The surface that the binder covered was made mostly of β-strands, edged by loops and rich in polar and basic side chains. It belonged to the bacterial small ribosomal subunit protein uS17, and the binder was a nanobody. All structures and binding outcomes here were predicted by computer, and none came from an assay.

Target sequence: MSSPDREISRSRPVEEQVKTTGNREFVGVVTSDKMSKTIVVQVSTKKLHPLYKKYVARSKKYKAHDEKNDAHIGDTVRIQECRPVSKDKCWRLIEIVARAK

Starting nanobody: QVQLVESGGGLVQPGGSLRLSCAASGFTIRISLVSWVRQAPGEGFEWVSSINGIIIFDDGDSAKGRFTTSRDDAKNTLYLQMSNLQPEDTGVYYCATEQVDDDGDSTESWGQGTQVTVSS

Residues are numbered sequentially along each chain, with no antibody numbering scheme. Each round altered the best design so far, called the reference, and was compared with it.

## Round 1: position 33

The binder's CDR1 received L33→F. The leucine had rested against target A57 and R58. Following this change, the complex showed impaired predicted binding, and the reference was kept. No reliable pose emerged, so the ring's contacts were unknown. It may have been too bulky for the space that leucine filled.

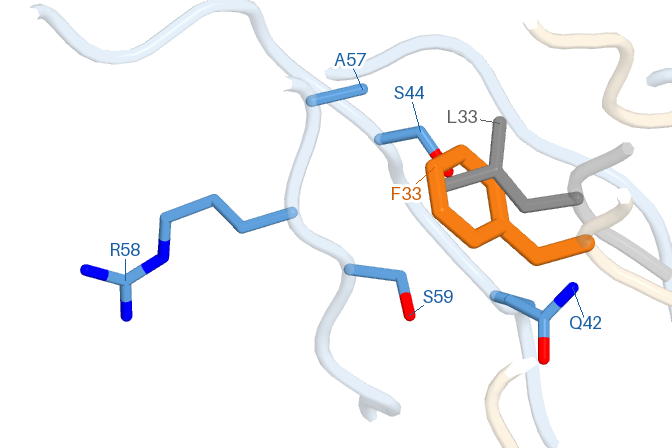
L33→F near target Q42, S44, A57, R58 and S59, with the old side chain gray, the new one orange and target residues blue. Each close-up shows one of several predicted models, with close polar atoms joined by dashes; the text counts only contacts that most of the models share.

## Round 2: position 98

E98→W replaced a CDR3 glutamate that hydrogen-bonded to the backbone of target S59. With the binder so modified, its predicted affinity fell, and E98 stayed. The variant could not be placed with confidence. Tryptophan probably made a poor substitute because it added bulk and removed a hydrogen-bond acceptor beside a basic stretch of the target.

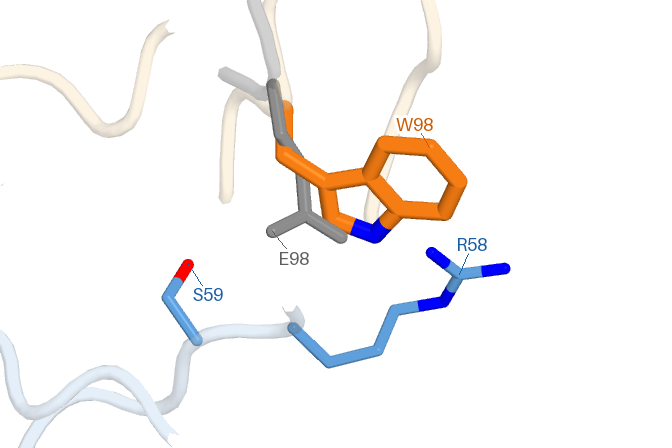
E98→W beside target R58 and S59.

## Round 3: position 57

F57→Y added a hydroxyl to a CDR2 ring that lay against target S44 and T45. This change was expected to leave the complex about as strong as before, so the reference stood. The tyrosine hydrogen-bonded to the backbone of target S44 and touched S44 and A57. Meanwhile, the binder's F45 lost its backbone bond to target K54, and its W47 left target A57. Gains and losses may have cancelled.

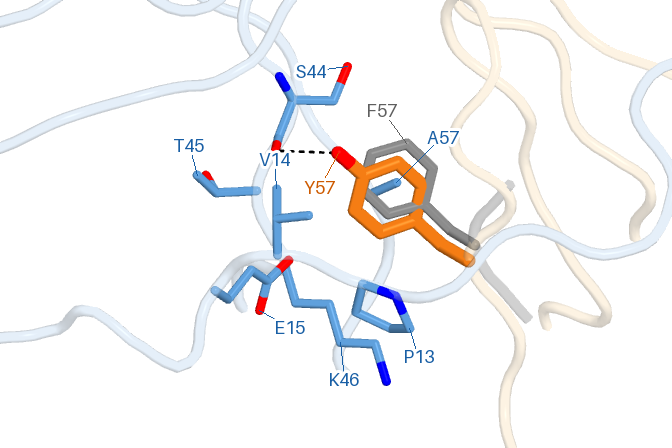
F57→Y with target S44, T45, K46 and A57.

## Round 4: position 32

S32→N altered a CDR1 residue that only grazed target Q42. Carrying it, the binder was essentially unchanged in predicted binding, and the serine was retained. Asparagine also just brushed Q42, which suggested a peripheral position. Elsewhere, binder E98 gained a hydrogen bond to target S59, while the backbone of binder I31 lost its bond to target Q42.

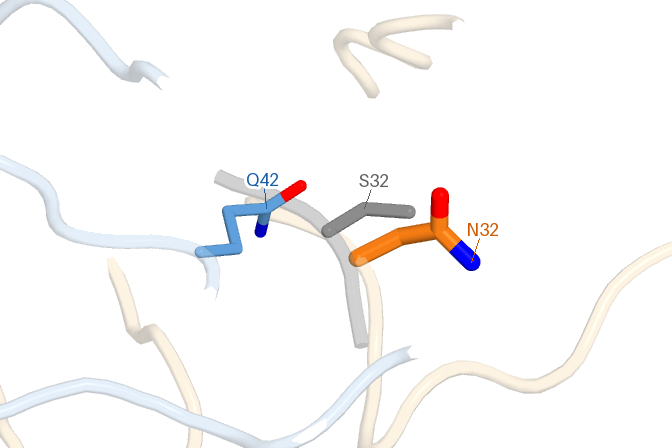
S32→N next to target Q42.

## Round 5: positions 30 and 58

R30→Y in CDR1 was paired with D58→W in CDR2. The arginine had leaned on target G74 and A100, and the aspartate had scarcely reached target K46. In this variant, predicted recognition of the target roughly equalled that of the reference, and neither change was kept. Y30 touched only target G74. W58 bonded to target K46 through its backbone, which requires no particular side chain, so the new rings appeared to add little.

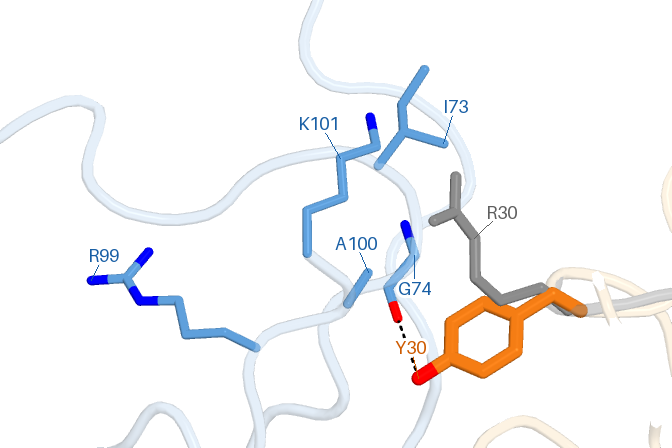
R30→Y near target I73, G74, R99 and A100.

## Round 6: positions 57 and 104

F57→Y returned, this time with G104→N in CDR3. The phenylalanine had touched target S44 and T45, whereas the glycine had no lasting contact. Once both changes were made, the binder was predicted to bind more tightly, and it became the reference.

N104 lay against target K60 and K61 and hydrogen-bonded to the K61 backbone. Y57 bonded to the backbone of target S44 and touched S44 and K46, while binder F45 again lost its bond to target K54. Since F57→Y alone had been neutral, the gain probably came from the asparagine, whose amide gave CDR3 a new hold on the target.

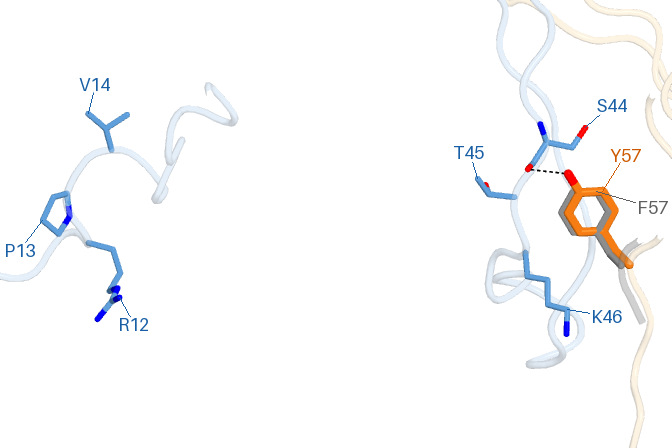
F57→Y with target V14, S44, T45 and K46.

## Round 7: positions 52 and 58

CDR2 received N52→Y and D58→Y. The asparagine had hydrogen-bonded to target Q42, including its backbone, and to S44, against which it also sat. The aspartate's backbone had bonded to target K46. Following these changes, the complex showed severely impaired predicted binding, and both were dropped.

There was no trustworthy pose. Position 58 had earlier accepted tryptophan, so suspicion fell on position 52, where a large ring could hardly reproduce the bonds of a compact amide. The pairing left this unproven.

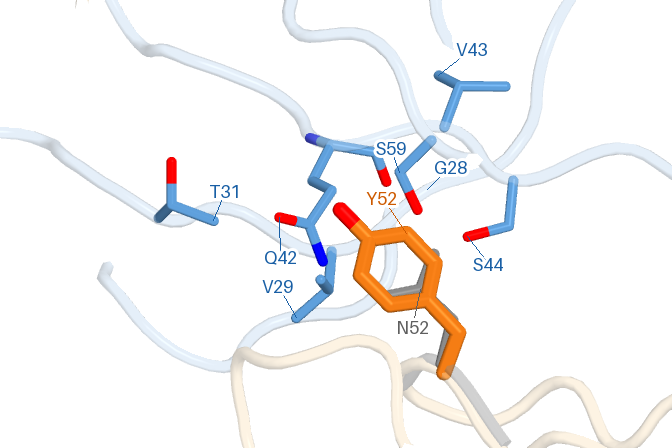
N52→Y near target V29, Q42, V43 and S44, with the variant laid onto the earlier design's pose.

## Round 8: positions 31, 52 and 54

I31→V in CDR1 accompanied N52→R and I54→L in CDR2. I31 had touched target I73 and bonded to Q42 through its own backbone, and N52 had held target Q42 and S44. I54 had rested on target T76 and A98, with its backbone bonded to T76. The binder's predicted affinity fell sharply, and the reference remained.

No dependable pose was found. The valine and leucine were conservative replacements, making the long, charged arginine the likeliest cause, although it was not tested alone.

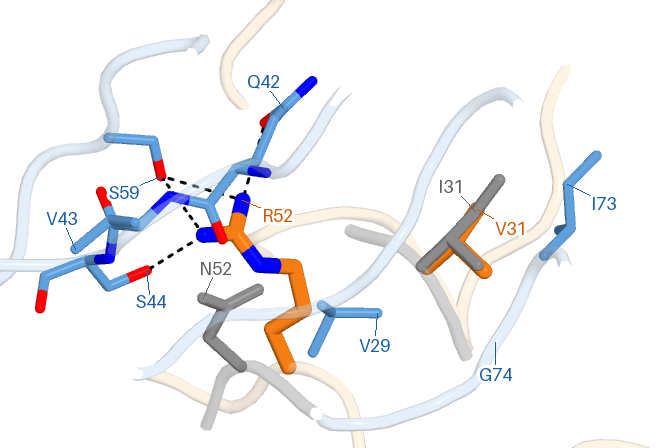
N52→R and I31→V near target V29, Q42, S44 and I73.

## Round 9: positions 31, 102 and 108

I31→L was combined with D102→G and E108→P in CDR3. I31 had contacted target Q42 and I73, while D102 and E108 had formed salt bridges with target K61 and R58, respectively. The changes were expected to weaken the complex and were not carried forward.

The pose shifted. L31 kept target I73 but lost the bond to Q42, and neither G102 nor P108 held a contact. Binder R30 and D58 also let go of target G74 and K46. Removing acids that faced basic residues was a plausible cause, but the effects could not be separated.

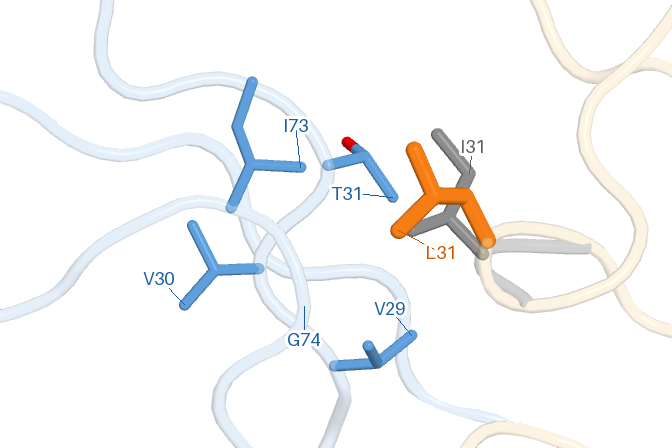
I31→L near target V29, T31 and I73, with the old binder laid onto the new pose.

## Round 10: position 57

Y57→D put an acid in place of the CDR2 ring that bonded to the backbone of target S44 and touched S44 and K46. Carrying it, the binder was about level with the reference in predicted binding, so the tyrosine stayed.

D57 formed a salt bridge with target K46, and the pose moved. Binder R30 gained a bond to the backbone of target I73, while binder W47 and D58 lost contacts with target Y55 and K46. Position 57 seemed able to trade ring packing for charge pairing at little cost.

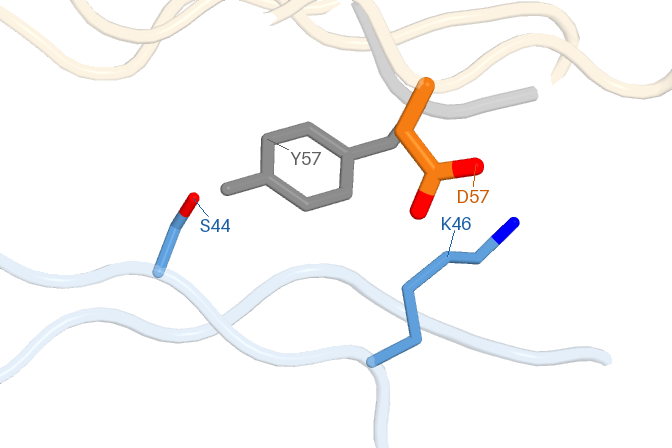
Y57→D with target S44 and K46.

## Round 11: positions 33 and 102

L33→T removed the CDR1 leucine that lay on target A57 and R58, and D102→Y removed the CDR3 salt bridge to target K61. In this variant, predicted recognition was poorer than in the reference, and both changes were discarded.

T33 hydrogen-bonded to target Q42, S44 and S59, and Y102 touched target V40. Binder E98 moved its packing from target R58 to S59, and binder R30 left target G74. The new bonds apparently did not repay the lost nonpolar contact, the lost charge pair or both.

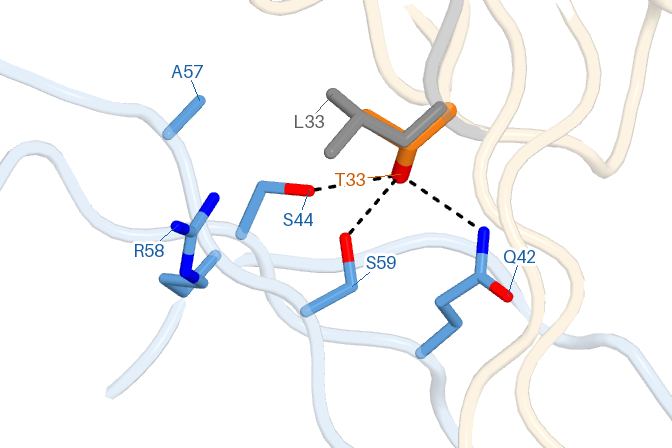
L33→T among target Q42, S44, A57, R58 and S59.

## Round 12: positions 54, 56 and 57

CDR2 received I54→H, I56→T and Y57→F. I54 had rested on target T76 and A98, with a backbone bond to T76, and I56 had no stable contact. Y57 had touched target S44 and K46 and bonded to the S44 backbone. With these changes made, the binder was predicted to bind more tightly and became the new reference.

H54 preserved the isoleucine's contacts and added hydrogen bonds to target T76 and the backbone of R99. T56 still had no stable partner, and F57 touched target S44. The histidine's bonds were the visible gain, but no single change could be credited.

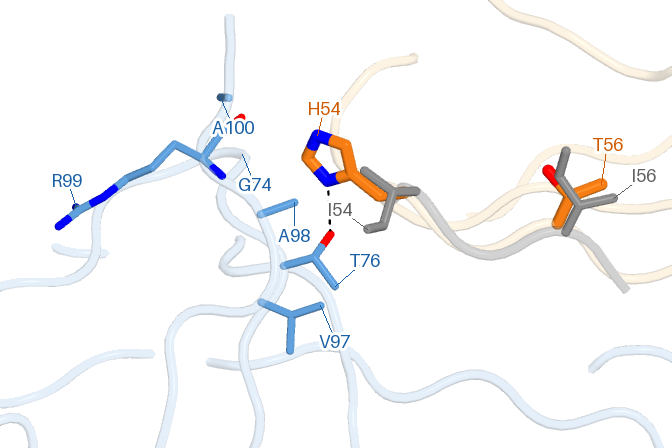
I54→H and I56→T, shown with target T76, A98 and R99.

## Round 13: position 59

D59→Y replaced a CDR2 aspartate that sat against target Y55. Following this change, the complex showed greatly improved predicted binding, and the variant took over as the reference.

Y59 packed against target K46 and V56 and hydrogen-bonded to the backbone of A57. Binder W47 moved from target K46 and Y55 to Y52 and K54, and binder F57 gained target K46. Tyrosine probably suited this spot because its ring could cover valine and the lysine's hydrocarbon stem while it also bonded to the strand.

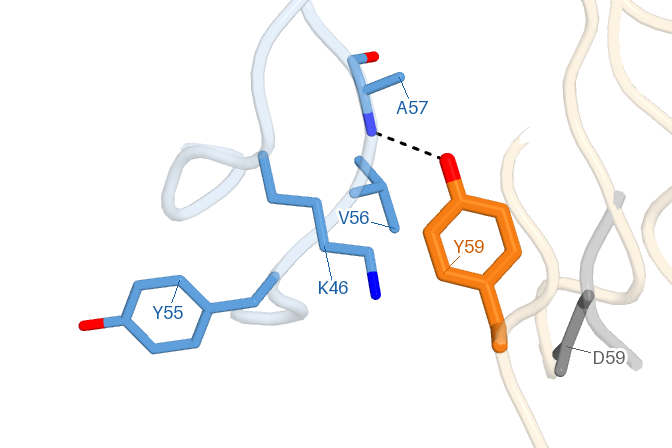
D59→Y with target K46, Y55, V56 and A57.

## Round 14: positions 52 and 56

N52→L and T56→I both altered CDR2. N52 had bonded to target Q42 and S44. In the current reference, T56 touched target S11 and paired backbone to backbone with R12 and V14. The modified binder's predicted affinity fell steeply, and the reference was retained.

L52 touched target V29, Q42 and S44 without hydrogen bonding, and I56 had no lasting contact. Binder I31, W47 and S106 lost contacts with target Q42, K54 and R58, respectively. Leucine is close to asparagine in size, which suggested that polarity mattered at position 52, though the loss at 56 could also have contributed.

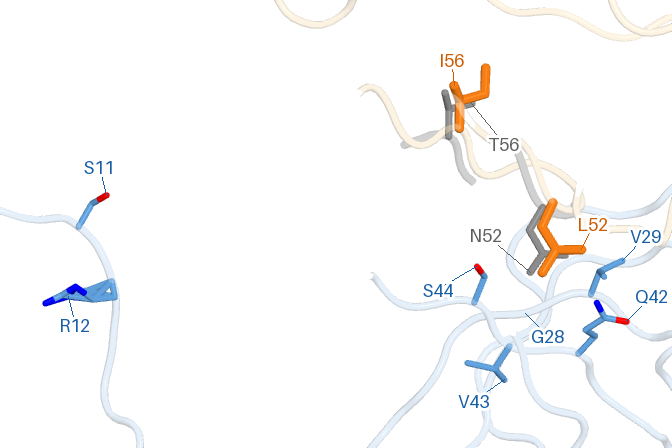
N52→L and T56→I near target S11, R12, V29, Q42 and S44.

## Round 15: positions 53, 56 and 58

G53→R, T56→I and D58→T were made together in CDR2. G53 had lightly brushed target V29 and T76, T56 had contacted target S11, R12 and V14, and D58 had grazed target K46. The combination was expected to weaken the complex greatly and was set aside.

The variant had no credible pose. Arginine may have lacked room where glycine had been, or isoleucine may again have lost the pairing with the target's loop.

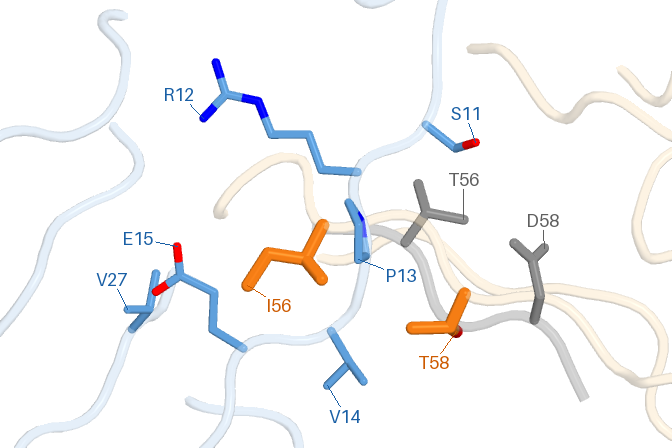
T56→I and D58→T, shown with target S11, R12 and V14 and the variant laid onto the earlier design's pose.

## Round 16: position 54

H54→V replaced the CDR2 histidine that rested on target T76 and A98 and bonded to T76 through both side chain and backbone. Carrying valine, the binder was about unchanged in predicted binding, so H54 stayed. V54 kept the packing and the backbone bond. The histidine's side-chain bond therefore seemed dispensable, which cast doubt on it as the explanation for round 12.

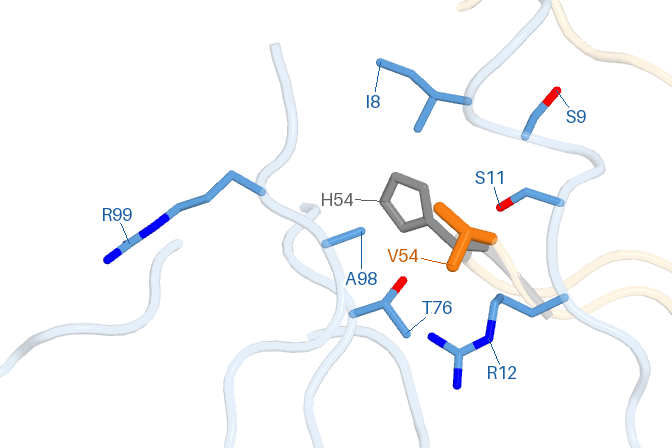
H54→V near target T76, A98 and R99.

## Round 17: position 55

I55→R altered a CDR2 isoleucine that nestled against target V27 and T76. In this variant, predicted recognition was far poorer than in the reference, and the isoleucine was kept. No convincing pose was obtained. A long, charged side chain probably fitted badly on this small, largely nonpolar patch.

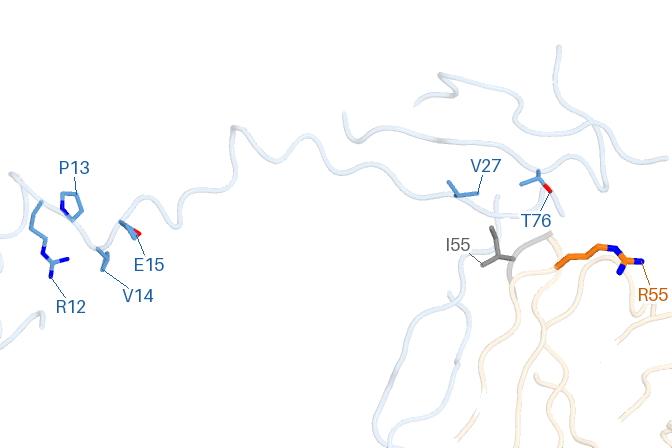
I55→R near target R12, V14, V27 and T76.

## What the target asks of a binder

The best design was the one from round 13, with a confidently modelled interface and far better predicted binding than the start. It carried I54→H, I56→T, D59→Y and G104→N, while position 57 had returned to phenylalanine.

Final nanobody: QVQLVESGGGLVQPGGSLRLSCAASGFTIRISLVSWVRQAPGEGFEWVSSINGHITFDYGDSAKGRFTTSRDDAKNTLYLQMSNLQPEDTGVYYCATEQVDDDNDSTESWGQGTQVTVSS

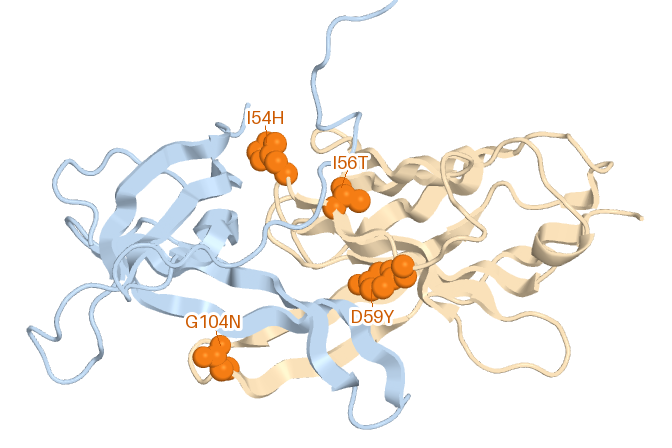
The whole final complex, with the target pale blue, the binder pale orange and side chains that differ from the start as orange spheres.

The predictions favored an interface centred on the binder's CDR2. The clearest gain was tyrosine at 59, against target K46, V56 and A57. They also favored nonpolar isoleucine at 55 against target V27, and a compact amide at 52 for target Q42 and S44, though that asparagine was never changed alone. Threonine at 56, likewise never isolated, accompanied backbone pairing with target R12 and V14. Binder positions 54 and 57 were more forgiving.

In CDR1, leucine at 33 was preferred against target A57 and R58. In CDR3, the predictions favored acidic and polar side chains facing the target's basic stretch from R58 to K61, notably the binder's E98, N104 and probably D102. They argued against a large ring at 33 or 98, arginine at 55, replacing N52, and stripping CDR3 of its acids.